# Antibody substitutions against azaphilone pigments biosynthesis cluster protein L

A lone phenylalanine sits among the leucines, alanines and small polar residues of a largely helical binding site. It belongs to the target, an azaphilone pigments biosynthesis cluster protein L N-terminal domain-containing protein from leotiomyceta. The binder is an antibody Fv, numbered sequentially along each chain. All structures and binding outcomes here are computed, not measured.

Target sequence, possibly a single domain: MAEPVGLASGLLALATFALQSSITLYSTVQSFRDRPKRVRDLIDELEALSGVLGPLTETVSAVHTVDLSALDRPLLRCGHACAEFNQELMKCVSQSGGGLGRPFGGWAKLKYMGDDIDGFRRLLSGYKSTITIALTDANLRVCSATAETI

Starting design: VH: EVQLVESGGGLVQPGRSLRLSCTASGFTFRVAWMSWVRQAPGKGLEWVAEIIRLLYEDHTEYAESVKGRFTISRDDSKSIVYLQMNSLRTEDTALYYCTRRRLPKRLPSGLYALYMDVWGKGTTVTVSS VL: DIQMTQSPSSVSASVGDRVTITCRASQSISILLNWYQQKPGKAPKLLIYAASYLRSGVPSRFSGSGSGTDFTLTISSLQPEDFASYFCQQSLVPPFTFGGGTKVEME

Predicted structure:
Amino acid sequence: MAEPVGLASGLLALATFALQSSITLYSTVQSFRDRPKRVRDLIDELEALSGVLGPLTETVSAVHTVDLSALDRPLLRCGHACAEFNQELMKCVSQSGGGLGRPFGGWAKLKYMGDDIDGFRRLLSGYKSTITIALTDANLRVCSATAETI
Amino acid sequence: EVQLVESGGGLVQPGRSLRLSCTASGFTFRVAWMSWVRQAPGKGLEWVAEIIRLLYEDHTEYAESVKGRFTISRDDSKSIVYLQMNSLRTEDTALYYCTRRRLPKRLPSGLYALYMDVWGKGTTVTVSS
Amino acid sequence: DIQMTQSPSSVSASVGDRVTITCRASQSISILLNWYQQKPGKAPKLLIYAASYLRSGVPSRFSGSGSGTDFTLTISSLQPEDFASYFCQQSLVPPFTFGGGTKVEME
């Protein structure tokens, strides 16, 4: 596999971090046998988020002519939110005194910055929307740049 | 070609400190996810630590067995990753590998997998009285 | 931490034998499991990523299967160069733990 090159290399690291953090949380949540509705809704949102972040890593690797620095903070915050929520989830499992794979015992205790699972899902939806808008704007600018080379 | 070269291993007494270095070449270092993996003599592989450069900060992760005692860091201007090992114990005796973890292609399932695609030859740390 | 239990710890086999190595995770890791081969005195090399995908250049006698918690590496017809140690590694969440290893040695 050839190494990524060009001006987008810092953004690639951020996008990869956000993607990995979202996949990690997705798979961690899916590893539990008990999945009440709010957990299933979170799984669906993480799936959708990964569906935006995955293609972003590919776009960032390929595009050299468009400034995507507006994504720096959303990507960083998104990755940290997923990683921190995963840490809080793992704390709840540890405090339950059992190994992973036990029936649900800590979902009601799970908080992130004062928000329950539904609040966290809404936070992720906001990051997804911001990233999607920035990608759409970038794609429009790429199309405009291509048209102007004539 | 891609290369990782570890150095700084040696014999030290328990409770002492040692700093390992890993010099990288042949790839864009600042975007690379760099890790340390160790192998005690005659034993299996143990993941130790990882570092990722994010914007203005480094994201680091540690195995529980070394947390609080080891610090991973990087100097992107020199393409070097470090492992500072404090309060060394006899169970830290191992061959220490520097590795690069990377994101390959998207899988048909829609997932992405990361794996350690480049390994150094390792540097030996021996902790004994 | 996710515990990776690998079995057997060693196997004695002859050239041409079918060798099966198993790896079990303490929780579901989806398909995010890698297999590495390590020959004596050498650094590990990746064989299989994402449970079943062979790295480019790996012979087709190697195959991987599994998802969730139970994974298998199979060598369909052992060759002289396959005598080595094999390690699984979960790649879902740090710490990215390895299995204890399986040494495949000549009978």
């Amino acid at each position: 596999m050839a190494e990524p090159v060009g001006l987008a290399s810092g953004l690639l690291a951020l996008a990869t971090f956000a993607l990995q953090s979202s996949i990690t949380l997705y798979s961690t949540v899916q590893s539990f046998r008990d999945r009440p509705k709010r957990v299933r809704d979170l799984i669906d949102e993480l799936e959708a988020l990964s569906g935006v972040l995955g293609p972003l890593t590919e776009t960032v690797s390929a595009v050299h002519t468009v400034d995507l620095s507006a994504l720096d903070r959303p990507l960083l915050r998104c990755g940290h939110a997923c990683a921190e929520f995963n840490q809080e989830l793992m704390k709840c499992v540890s405090q339950s005194g059992g190994g992973l794979g036990r029936p649900f015992g800590g979902w009601a205790k799970l908080k992130y910055m004062g928000d329950d699972i539904d609040g966290f899902r809404r936070l992720l939806s906001g990051y997804k929307s911001t990233i999607t808008i920035a990608l759409t704007d970038a794609n429009l600018r790429v199309c405009s740049a291509t048209a102007e080379t004539i | 070609e891609v290369q990782l070269v570890e150095s700084g291993g040696g014999l030290v007494q328990p409770g002492r400190s040692l700093r390992l270095s890993c010099t990288a070449s042949g790839f864009t270092f600042r975007v690379a996810w760099m890790s340390w993996v160790r192998q005690a003599p005659g034993k299996g592989l143990e993941w130790v630590a990882e570092i990722i450069r994010l914007l203005y900060e480094d994201h680091t992760e540690y195995a529980e067995s070394v947390k609080g005692r080891f610090t991973i860091s990087r100097d992107d201007s020199k393409s070097i990753v470090y492992l500072q090992m404090n309060s060394l114990r006899t169970e830290d005796t191992a061959l220490y590998y520097c590795t690069r973890r990377r994101l390959p292609k998207r899988l048909p399932s829609g997932l992405y997998a990361l794996y350690m695609d480049v390994w150094g030859k390792g540097t030996t740390v021996t902790v004994s009285s | 931490d996710i515990q990776m239990t690998q079995s057997p710890s060693s196997v004695s086999a002859s050239v041409g034998d079918r060798v099966t190595i198993t790896c079990r995770a303490s929780q579901s890791i989806s398909i995010l499991l890698n297999w590495y081969q390590q020959k004596p005195g050498k650094a590990p090399k990746l064989l299989i990523y994402a449970a079943s995908y062979l790295r480019s250049g790996v012979p087709s006698r190697f195959s991987g299967s599994g998802s969730g918690t139970d994974f298998t590496l199979t060598i369909s017809s052992l060759q002289p160069e396959d005598f080595a140690s094999y390690f699984c590694q979960q790649s879902l969440v740090p710490p990215f733990t390895f299995g204890g290893g399986t040494k495949v040695e000549m009978e």

## Aspartate in place of light-chain Ser28

Light-chain Ser28, in CDR-L1, rests against target Ser31. The predicted affinity with aspartate here roughly equals that of the starting design, which is retained. Aspartate touches the same serine, suggesting that this spot tolerates a charge without rewarding it.

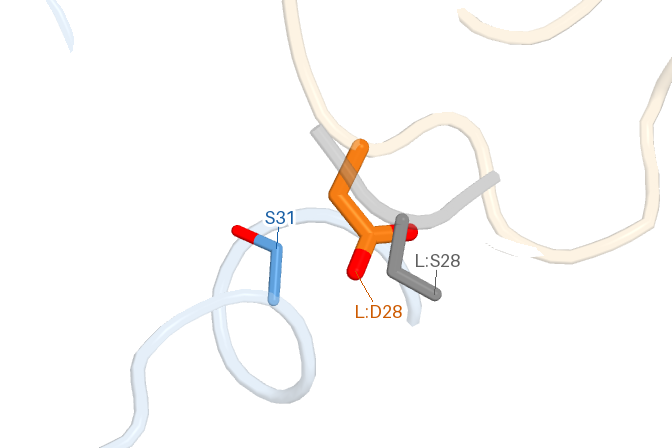
Aspartate (orange) in place of light-chain Ser28 (gray), beside target Ser31 (blue). These views use one predicted model apiece and draw its polar contacts as dashes; a bond that most other predictions lack is treated as absent in the text.

## Serine in place of heavy-chain Trp33

Heavy-chain Trp33, in CDR-H1, lies against target Thr16, Phe17 and Gln20. Modelling places the serine variant far below the starting design. No reliable binding arrangement emerges, probably because serine cannot cover the helix surface that the broad ring does.

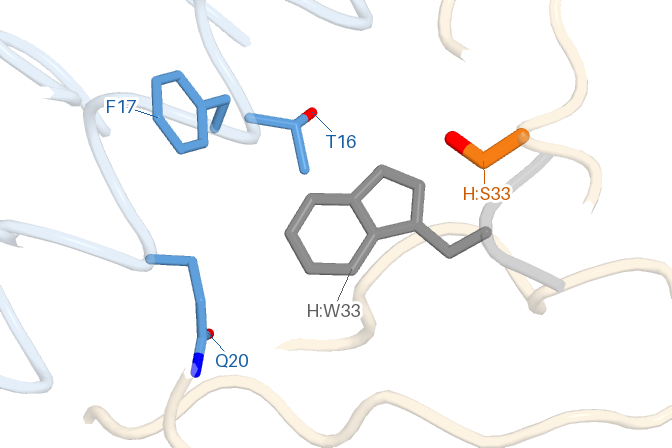
Serine in place of heavy-chain Trp33, with target Thr16, Phe17 and Gln20.

## Tryptophan and tyrosine in place of heavy-chain Leu54 and Leu55

Both CDR-H2 leucines touch target Leu14 and Leu76; the first also meets Phe17 and the second Asp72. Against the starting design, this variant loses heavily on predicted affinity. Its placement on the target is uncertain. The rings may crowd this hydrophobic patch, though neither substitution is tested alone.

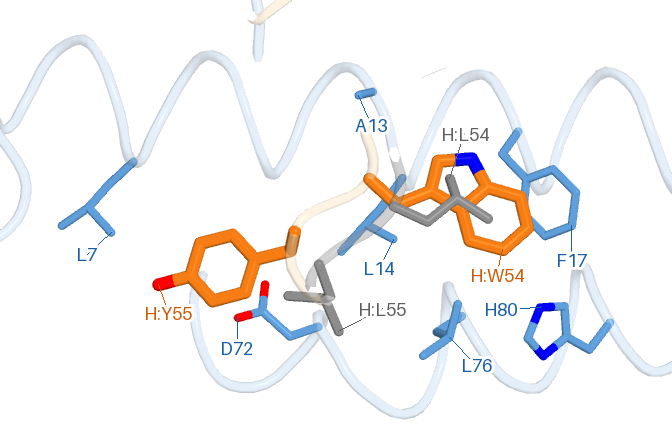
Tryptophan and tyrosine in place of heavy-chain Leu54 and Leu55, near target Leu14, Phe17, Asp72 and Leu76.

## Tyrosine in place of heavy-chain Lys105

Heavy-chain Lys105, in CDR-H3, has no lasting contact with the target. The affinity predicted with tyrosine trails that of the starting design by a wide margin. The complex cannot be modelled with confidence, and the contacts do not explain the loss.

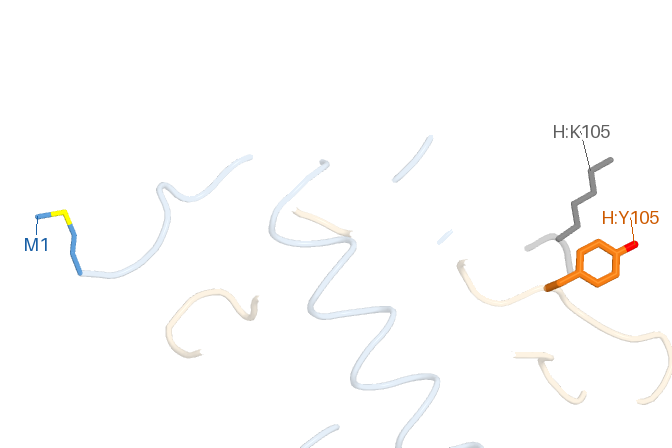
Tyrosine in place of heavy-chain Lys105, with target Met1.

## Methionine in place of heavy-chain Trp33, glutamate in place of light-chain Gln27

The tryptophan covers target Thr16, Phe17 and Gln20, while the glutamine touches target Leu100 in a loop. Prediction puts this pair far below the starting design, with no dependable bound structure. Flexible methionine may be a poor substitute for a flat ring, but glutamate could also contribute.

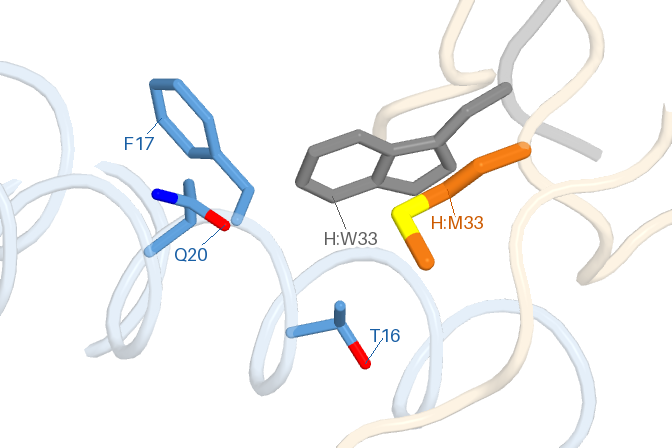
Methionine in place of heavy-chain Trp33, with target Thr16, Phe17 and Gln20.

## Aspartate in place of heavy-chain Val31

Heavy-chain Val31, in CDR-H1, sits against target Ser9. The aspartate variant wins by a large margin on predicted affinity and becomes the best design so far.

Aspartate hydrogen-bonds to the backbone of target Gly10 and touches Leu12. A loop enters a helix here, and exposed backbone NH groups at such places often suit a carboxylate, which may explain the gain. Heavy-chain Arg30, Leu103 and Leu114 also gain contacts with target Gly10, Thr57 and Thr16, respectively.

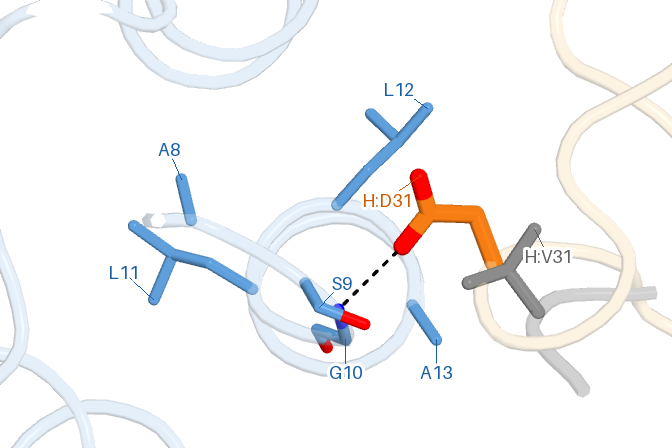
Aspartate in place of heavy-chain Val31, near target Ser9, Gly10 and Leu12.

## Asparagine in place of heavy-chain Leu111, aspartate in place of light-chain Leu92

Heavy-chain Leu111 makes no consistent contact, whereas light-chain Leu92 leans on target Thr24 and hydrogen-bonds to it through its own backbone. The pair's computed affinity falls far short of that of the best design so far. No trustworthy arrangement results. Burying a charge near target Thr24 could be costly, but the two effects cannot be separated.

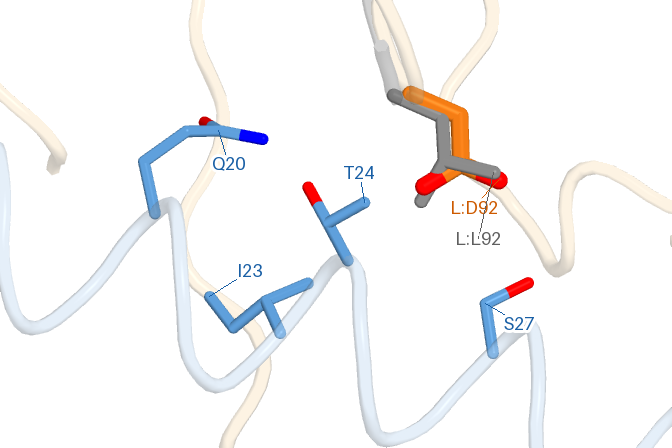
Aspartate in place of light-chain Leu92, overlaid on the earlier design's pose, with target Gln20, Ile23, Thr24 and Ser27.

## Tyrosine in place of heavy-chain Asp31

Heavy-chain Asp31 bonds to the target's Gly10 backbone and touches Leu12. Modelling ranks tyrosine below the best design so far, so aspartate stays.

The ring lies against target Ser9, Gly10 and Ala13, and the antibody shifts. Heavy-chain Pro104 reaches target Thr16, but heavy-chain Arg30 and Leu103 lose their recently gained contacts. The new packing apparently cannot make up for these and the missing hydrogen bond.

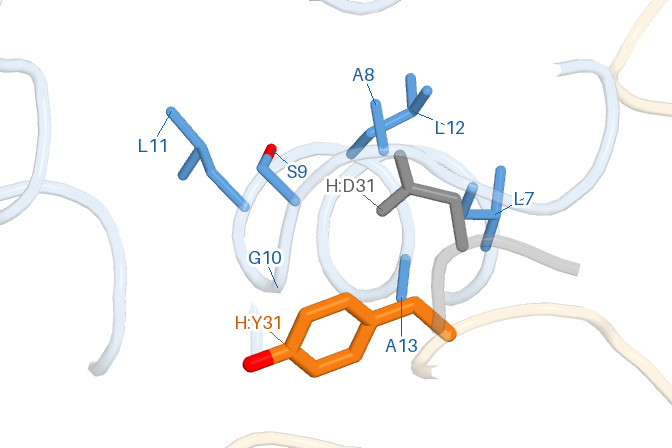
Tyrosine in place of heavy-chain Asp31, near target Ser9, Gly10, Leu12 and Ala13.

## Tyrosine in place of light-chain Ser91

The backbone of light-chain Ser91, in CDR-L3, hydrogen-bonds to target Gln20. Against the best design so far, the tyrosine variant about ties on predicted affinity and is not kept.

Tyrosine makes no stable contact, and heavy-chain Leu114 leaves target Thr16. In possible compensation, heavy-chain Ile52 meets target Ala13 and heavy-chain Arg101 bonds to target Gln20.

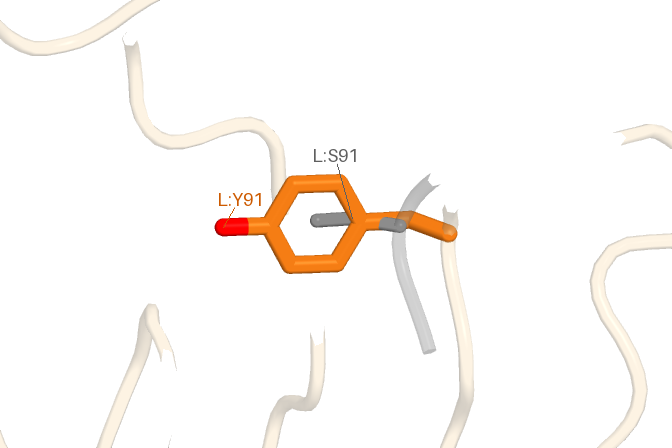
Tyrosine in place of light-chain Ser91, with no target residue near enough to show.

## Phenylalanine and glycine in place of heavy-chain Trp33 and Leu55

The tryptophan contacts target Thr16, Phe17 and Gln20, and the leucine contacts target Leu14, Asp72 and Leu76. The predicted affinity of this pair exceeds that of the best design so far, and both substitutions carry forward.

Phenylalanine covers target Ala13, Thr16 and Phe17, while glycine only grazes Ser9 and Leu14. Heavy-chain Arg101 now bonds to target Gln20, and heavy-chain Leu111 meets target Ile23. Smaller residues may let CDR-H3 settle closer while a ring stays on the helix, although neither substitution can be credited alone.

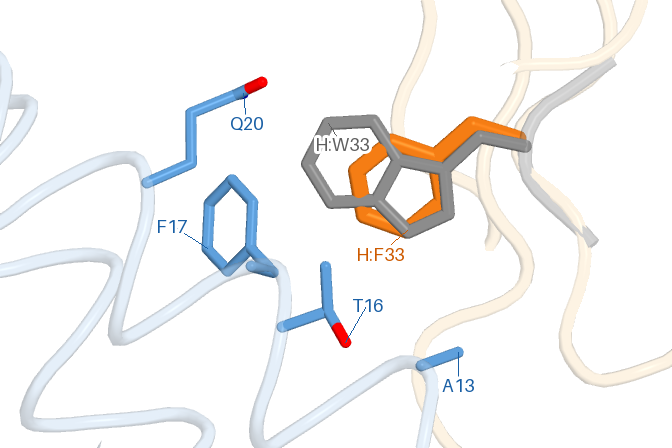
Phenylalanine in place of heavy-chain Trp33, with target Ala13, Thr16, Phe17 and Gln20.

## Valine and asparagine in place of heavy-chain Arg30 and Phe33

Here the arginine bonds to the target's Leu7 backbone and touches Leu7, Ala8 and Gly10; the phenylalanine covers target Ala13, Thr16 and Phe17. Computation places this variant far below the best design so far.

Valine touches target Ser9 and Gly10 without a hydrogen bond, and asparagine finds no steady partner. Losing the ring is a plausible cause, consistent with the other variants at that position, though valine may share responsibility.

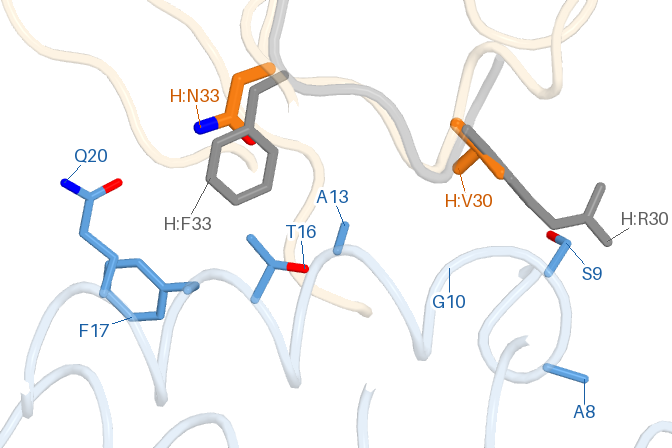
Valine and asparagine in place of heavy-chain Arg30 and Phe33, near target Ser9, Gly10, Ala13, Thr16 and Phe17.

## Serine and asparagine in place of heavy-chain Pro104 and Tyr112

In CDR-H3, the proline touches target Thr16 and Leu19, while the tyrosine touches target Leu19 and Gly54 and hydrogen-bonds to Glu58. This variant beats the best design so far on predicted affinity, and both substitutions are kept.

Serine has no persistent contact, and asparagine retains only target Leu19. Heavy-chain Leu111 gains target Tyr26, while heavy-chain Leu114 loses target Thr16. These contacts do not readily explain the improvement.

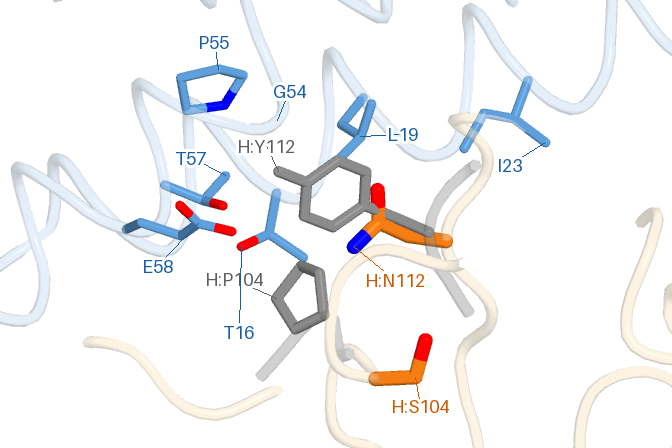
Serine and asparagine in place of heavy-chain Pro104 and Tyr112, near target Thr16, Leu19, Gly54 and Glu58.

## Serine in place of heavy-chain Arg30

Heavy-chain Arg30 now touches and hydrogen-bonds to target Ser9. The affinity expected with serine approximately matches that of the best design so far, and arginine stays. Serine preserves the hydrogen bond, suggesting that length and charge are dispensable here.

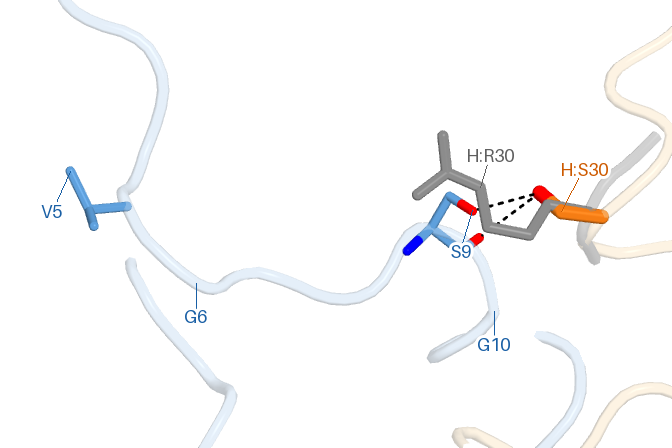
Serine in place of heavy-chain Arg30, with target Val5, Gly6, Ser9 and Gly10.

## Lysine in place of heavy-chain Arg106

Heavy-chain Arg106, in CDR-H3, only brushes target Ser50, Gly51, Gly54, Pro55 and Glu58. Modelling puts lysine about level with the best design so far, which is retained. Lysine makes no sustained contact, so those glancing interactions probably contribute little.

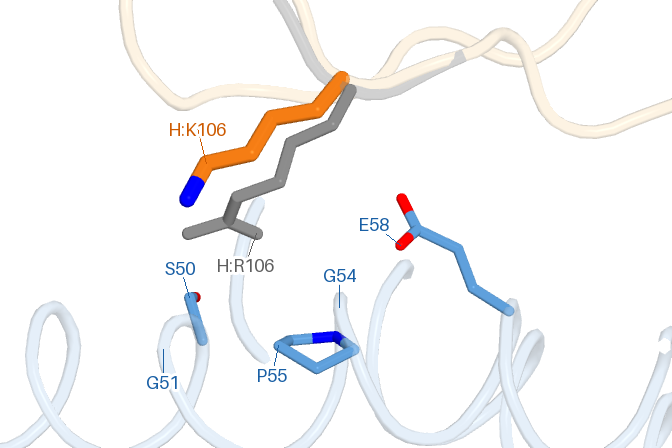
Lysine in place of heavy-chain Arg106, with target Ser50, Gly51, Gly54, Pro55 and Glu58.

## What the target wants from a binder

The best design overall carries heavy-chain Asp31, Phe33, Gly55, Ser104 and Asn112 with an unchanged light chain. Its interface is modelled with confidence, and its predicted binding is far better than the starting design's.

Final design: VH: EVQLVESGGGLVQPGRSLRLSCTASGFTFRDAFMSWVRQAPGKGLEWVAEIIRLGYEDHTEYAESVKGRFTISRDDSKSIVYLQMNSLRTEDTALYYCTRRRLSKRLPSGLNALYMDVWGKGTTVTVSS VL: DIQMTQSPSSVSASVGDRVTITCRASQSISILLNWYQQKPGKAPKLLIYAASYLRSGVPSRFSGSGSGTDFTLTISSLQPEDFASYFCQQSLVPPFTFGGGTKVEME

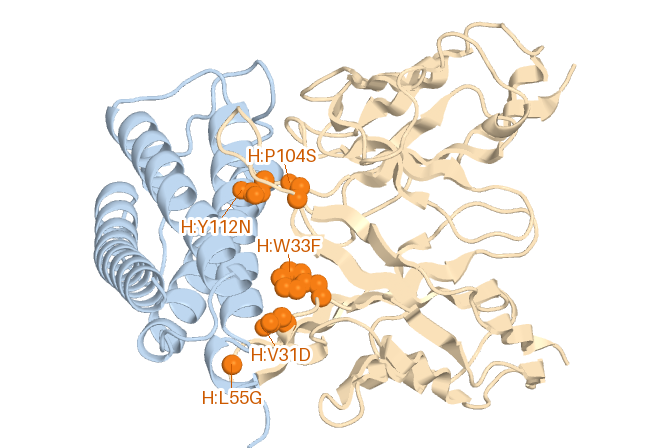
The final complex, with the target pale blue, the binder pale orange and side chains that differ from the start as orange spheres.

The predictions favor an aromatic ring at heavy-chain position 33, against target Thr16 and Phe17. They prefer aspartate to valine or tyrosine at heavy-chain position 31, although in the final model it keeps only its contact with target Leu12. At heavy-chain position 30, either arginine or serine supplies a hydrogen bond to target Ser9.

Leucines provide much of the remaining modelled interface: heavy-chain Leu54 on target Leu14, Phe17 and Leu76; heavy-chain Leu103 on target Thr16, Leu19 and Thr57; heavy-chain Leu111 on target Ile23 and Tyr26; and light-chain Leu92 on target Thr24. Heavy-chain Glu57 and Arg101 add hydrogen bonds to target His80 and Gln20, respectively.

The predictions argue against removing the ring at heavy-chain position 33 or putting tyrosine in place of heavy-chain Lys105. On the evidence of paired substitutions only, they also disfavor bulky rings at heavy-chain positions 54 and 55, and polar replacements for heavy-chain Leu111 and light-chain Leu92.